Interviewer: A phenylalanine stands on the exposed strands of our target, the TATA-box-binding protein of Cenarchaeum symbiosum. The target sequence is: MLDPRTRPRVVNVVSTSDLVQRVSAKKMAAMPCCMYDEAVYGGRCGYIKTPGMQGRVTVFISGKMISVGARSVRASFGQLHEARLHLVRNGAAGDCKIRPVVRNIVATVDAGRNVPIDRISSRMPGAVYDPGSFPGMILKGLDSCSFLVFASGKMVIAGAKSPDELRRSSFDLLTRLNNAGA

The starting design, a 63-residue minibinder, is: DPDAFEELLRELAGEDEPVSPESVRRAREVLKQHARKSLEDFLKDELDDDDIPDFFDDILEPF

How does it meet that phenylalanine?

Designer: Binder L43, L47 and F55 and the side chain of E46 gather around it, at target F60. Helix 1 lies by target F150, helix 2 runs from target F134 to I66, and helix 3 passes target Y41 and R56. All structures and outcomes here are model predictions, untested by experiment. Each step edits the incumbent, the best design so far, and is compared with it.

Interviewer: The first step is D48S with F55K. What happens?

Designer: The binder is less likely to bind, by the model, so the starting design stays. Loop residue 48 loses its salt bridge to target R44. In helix 3, lysine keeps touching target Y41 but gives up T58, F60 and I66, and brings positive charge near R44. Either edit could be costly.

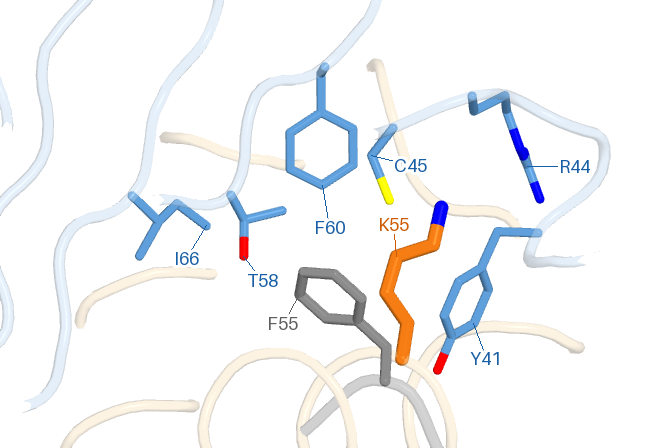
F55K is shown with target Y41, R44, T58, F60 and I66, with the old side chain gray, the new one orange and the target blue. Each close-up shows one of several predicted models, with close polar atoms joined by dashes; some don't hold up in repeat predictions, and the text doesn't count them.

Interviewer: What about I59L, also in helix 3?

Designer: The model makes this one more likely to bind, and it becomes the incumbent. Isoleucine only grazes the target, whereas leucine settles against target I66 and V68. Branching farther from the backbone probably lets the same bulk reach that hydrophobic surface.

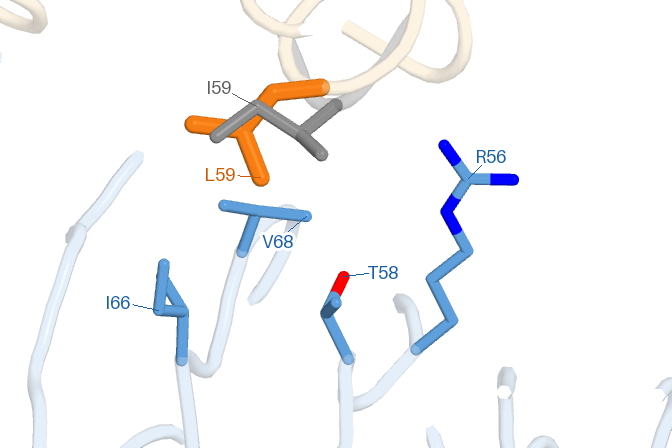
I59L is shown with target R56, T58, I66 and V68.

Interviewer: And A13L with P62F?

Designer: Binding is more likely again, by the model, and both edits carry forward. Leucine in helix 1 keeps alanine's partners, target P135 and F150. In helix 3, proline touches target R56, while phenylalanine also covers G55 and V68. Binder E11 gains a salt bridge to target R9 too. More buried nonpolar surface may explain the gain, though neither edit is isolated.

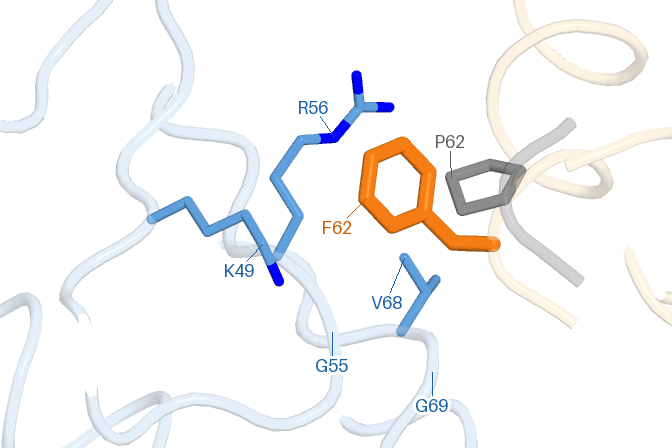
P62F is shown with target G55, R56 and V68.

Interviewer: How does D58E fare?

Designer: It is about as likely to bind, by the model, so the incumbent stands. The longer acid in helix 3 keeps a hydrogen bond to target Y41, adds one to Y47 and forms a salt bridge with R56. Those extra contacts bring no clear benefit, perhaps because water competes for them.

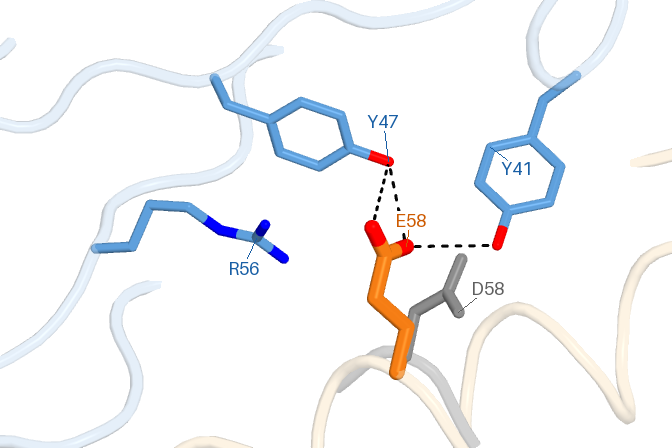
D58E is shown with target Y41, Y47 and R56.

Interviewer: Next come H34S and F55D.

Designer: That pair is far less likely to bind, by the model, and is dropped. Histidine in helix 2 lies against target C145, S146, A158 and G159, hydrogen-bonding to S146. Serine retains only A158 and bonds to N104 instead. Aspartate at binder 55 leaves the target's T58, F60 and I66 patch and scarcely reaches Y41. A small charged group seems a poor substitute for that ring, but both edits lose contacts.

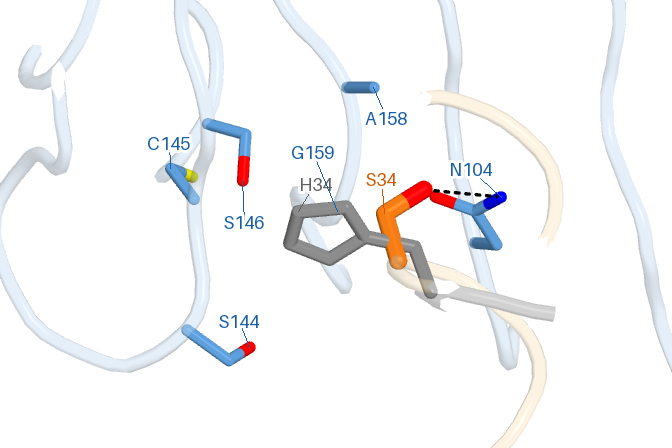
H34S is shown with target N104, C145, S146, A158 and G159.

Interviewer: What of H34Q with S38G?

Designer: By the model, the design is more likely to bind, and it takes over as incumbent. Glutamine keeps the hydrogen bond to target S146 and adds one to the backbone of S144, which may reflect its flexible amide. Glycine, farther along helix 2, gives up most of serine's contact with target R103. The credit could belong to either.

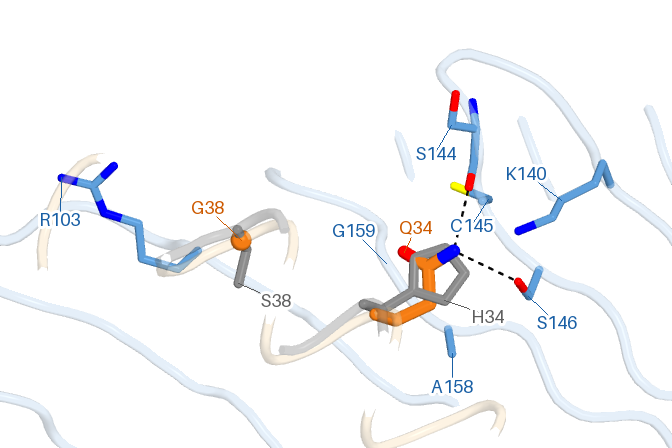
H34Q and S38G are shown with target R103, S144, S146, A158 and G159.

Interviewer: Suppose F42K is made alone.

Designer: The model rates it less likely to bind, so phenylalanine stays. This helix 2 residue spans target T16, S17, K64, M65, I66 and R103, with a backbone hydrogen bond to K64. Lysine retains only R103, a like charge. Lost packing and repulsion probably both contribute.

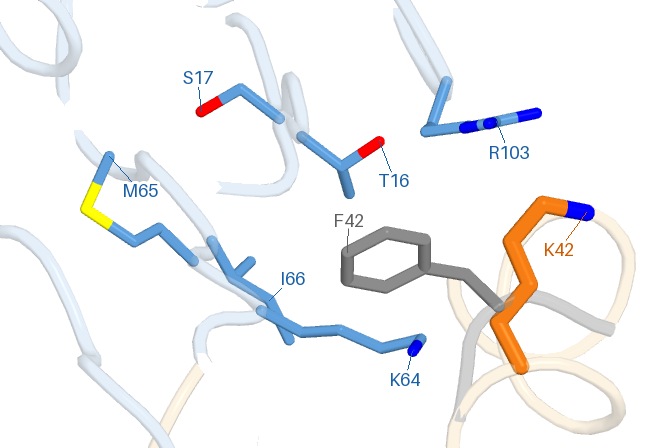
F42K is shown with target T16, S17, K64, M65, I66 and R103.

Interviewer: And D51R with F62D, both in helix 3?

Designer: The result is less likely to bind, by the model, and neither is kept. Arginine rests on target Y41 as aspartate does. At binder 62, the new aspartate forms a salt bridge with target R56 and still touches V68, but loses G55. The charge pair may not replace a broad ring, though the arginine could share the blame.

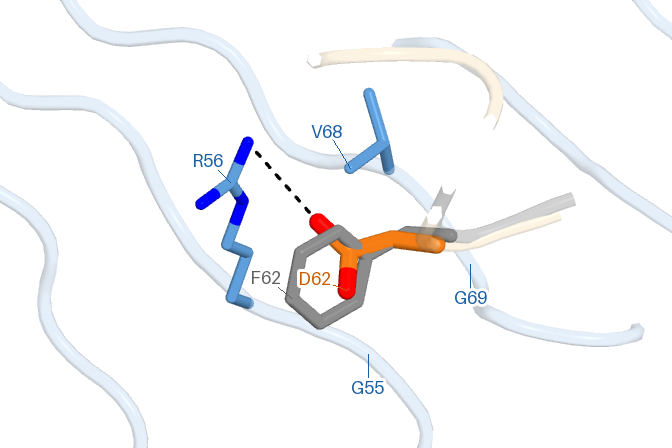
F62D is shown with target G55, R56, V68 and G69.

Interviewer: What do E17F and E22N do?

Designer: They leave the design less likely to bind, by the model, and are discarded. Loop residue 17 goes from brushing target P135 to brushing A151, while residue 22 in helix 2 remains marginal to target S133. Elsewhere, binder L12 loses target K154 and binder F63 shifts from target V11 to V14. These contacts don't clearly explain the decline.

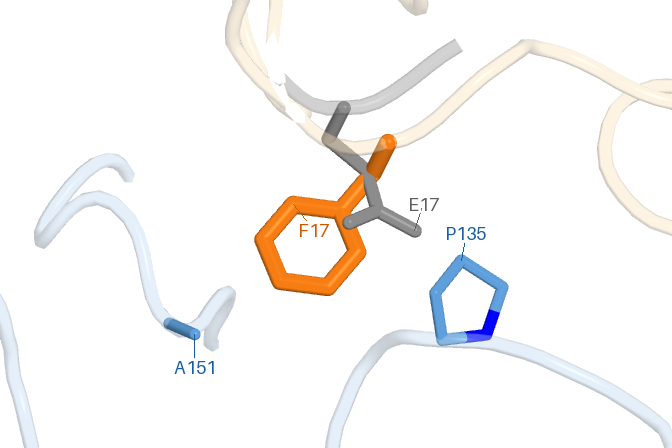
E17F is shown with target P135 and A151.

Interviewer: Now take Q34A with L59Y.

Designer: The modelled likelihood of binding is essentially unchanged, as is the incumbent. Alanine loses glutamine's hydrogen bonds and touches only target A158. Tyrosine keeps leucine's contact with target V68, reaches V14 and hydrogen-bonds to N104. A gain might offset a loss, or both edits might matter little.

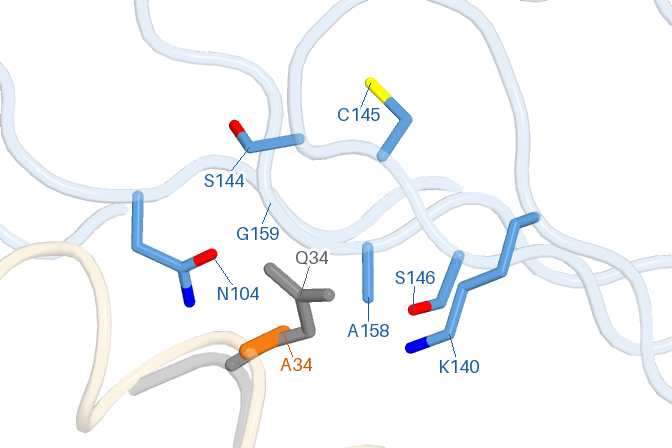
Q34A is shown with target S144, S146, A158 and G159.

Interviewer: What if L59Y comes with D51E instead?

Designer: It is again about as likely to bind, by the model, and is not adopted. Tyrosine makes the same contacts, and glutamate stays on target Y41 while adding a salt bridge to R44. With binder Q34 intact there is still no gain, which suggests that tyrosine is merely tolerated and the glutamine's bonds are not essential.

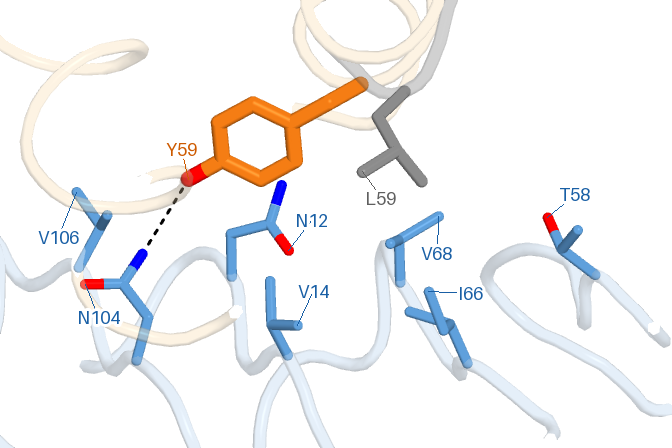
L59Y is shown with target V14, V68 and N104.

Interviewer: How about E46D with F55R?

Designer: Binding becomes far less likely, by the model, so the incumbent holds. The shorter loop acid preserves its hydrogen bond to target S62, salt bridge to K64 and contact with F60. Arginine keeps target Y41 but loses T58, F60 and I66. That points toward position 55, although the edits are not separated.

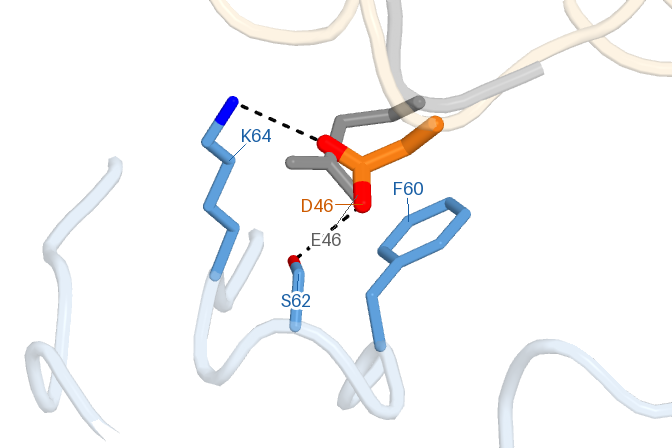
E46D is shown with target F60, S62 and K64.

Interviewer: Then A27K and L31H, in helix 2?

Designer: This variant is far less likely to bind, by the model, and is set aside. In the incumbent, alanine sits against target F134 and leucine against V106. The variant has no reliably predicted placement, so its contacts are unknown. Crowding or buried polarity is a possible cause.

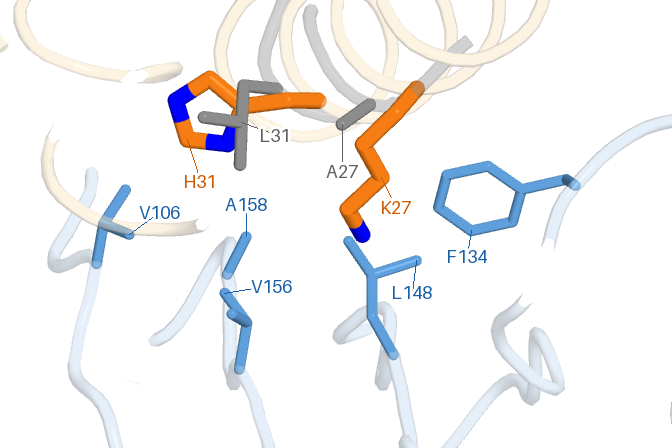
L31H and A27K are laid onto the earlier design's pose, with target V106, F134 and L148.

Interviewer: And L31H paired with E22L?

Designer: The model finds it about as likely to bind, leaving the incumbent in place. Histidine touches target V106 as leucine does, and the new leucine at 22 makes fuller contact with target S133. Since histidine can be accommodated, suspicion for the previous step falls on the long, charged lysine at 27.

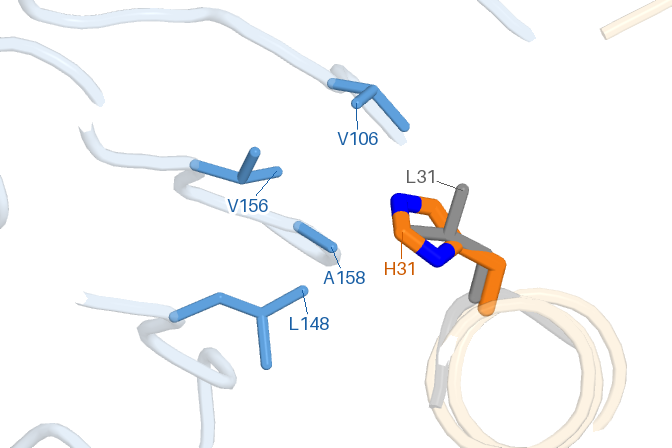
L31H is shown with target V106, L148, V156 and A158.

Interviewer: What follows from L31D with D51Q?

Designer: The design is far less likely to bind, by the model, and both edits are dropped. The old residues touch target V106 and Y41 respectively, but the variant cannot be placed with confidence. Position 51 accepts glutamate in an earlier step, so I suspect the charge at 31. Aspartate is harder to bury beside valine than a neutral histidine.

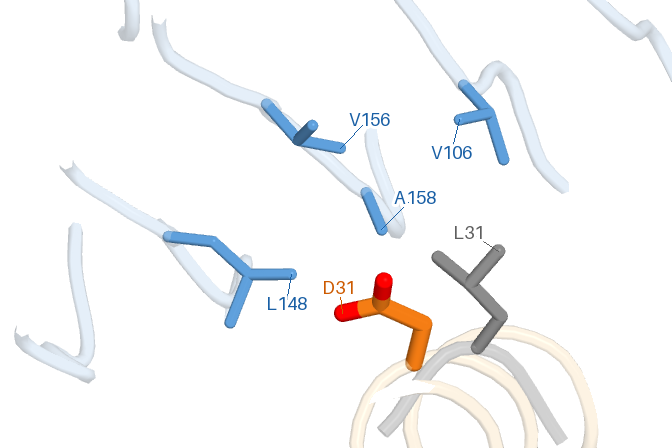
L31D is laid onto the earlier design's pose, with target V106, L148, V156 and A158.

Interviewer: Consider E11N with L39E.

Designer: The model judges this far less likely to bind, and it goes no further. In helix 1, asparagine loses the salt bridge to target R9, though it makes a backbone hydrogen bond to K154. In helix 2, glutamate keeps target V14 and R103 but loses I66. An acid on that largely hydrophobic patch is plausibly costly, as is the lost bridge.

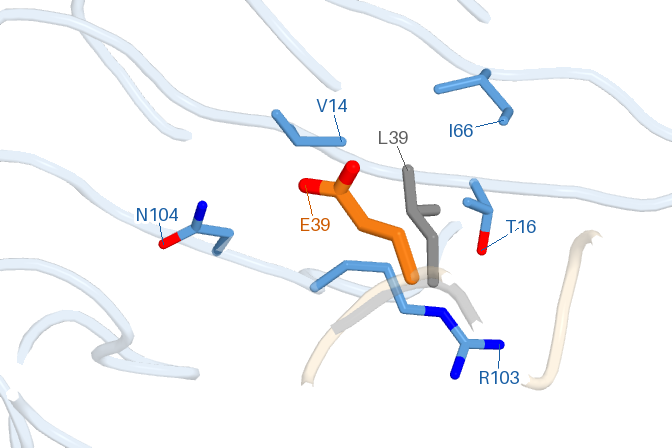
L39E is shown with target V14, I66 and R103.

Interviewer: And E11R with F62L?

Designer: They make binding less likely, by the model, and are not retained. Arginine forfeits the bridge to target R9 and only skims K154, both positive like itself. Leucine holds target R56 and V68 but, like aspartate earlier, misses G55. Either the charge reversal or the smaller side chain could be responsible.

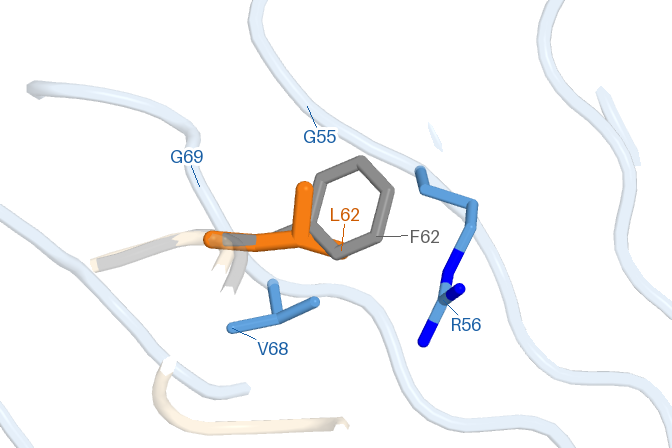
F62L is shown with target G55, R56, V68 and G69.

Interviewer: What about S23A with F55L?

Designer: This pair is less likely to bind, by the model, so the incumbent remains. Alanine in helix 2 keeps target F134 and adds P135. Leucine retains the backbone hydrogen bond to target Y41 but loses the ring's packing on Y41, T58, F60 and I66. Hydrophobicity alone seems insufficient there, and the ring's size and shape probably matter.

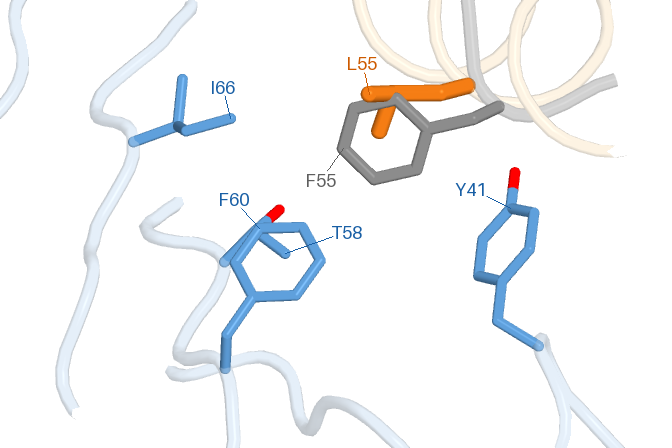
F55L is shown with target Y41, T58, F60 and I66.

Interviewer: Which design is best overall?

Designer: The one carrying A13L, H34Q, S38G, I59L and P62F. By the model, it is far more likely to bind than the start, and its interface is confidently predicted. Its sequence is: DPDAFEELLRELLGEDEPVSPESVRRAREVLKQQARKGLEDFLKDELDDDDIPDFFDDLLEFF

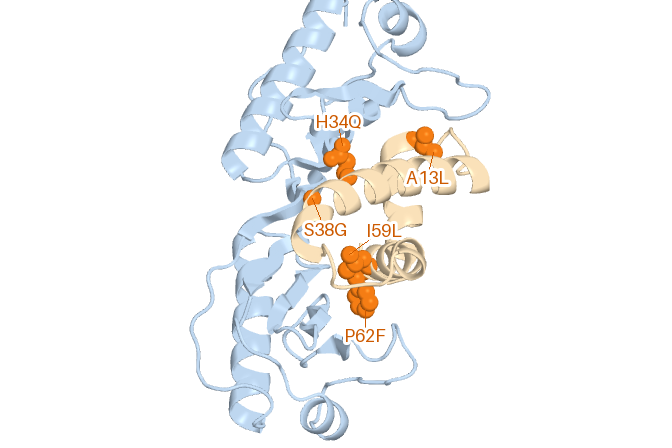
The final complex is shown with the target pale blue, the binder pale orange and the side chains that differ from the start as orange spheres.

Interviewer: So what does this target want from a binder?

Designer: The predictions favor broad nonpolar coverage of its strands. That means phenylalanine at binder 42, over target T16 and I66, at 55, against target Y41 and F60, and at 62, across target G55, R56 and V68. They favor leucine at 59 by target V68 and at 39 by target V14 and I66. The best design also has leucine at 13 against target P135 and F150, alanine at 27 against F134, an uncharged residue at 31 against V106, and glutamine at 34 bonding to S144 and S146. Its acids at 11, 46 and 48 meet target R9, K64 and R44.

The predictions argue against charges at binder 27, 31, 39, 42 and 55, and against shrinking the aromatic rings, although most of that evidence comes from paired edits. Extra salt bridges at the rim bring no clear predicted gain.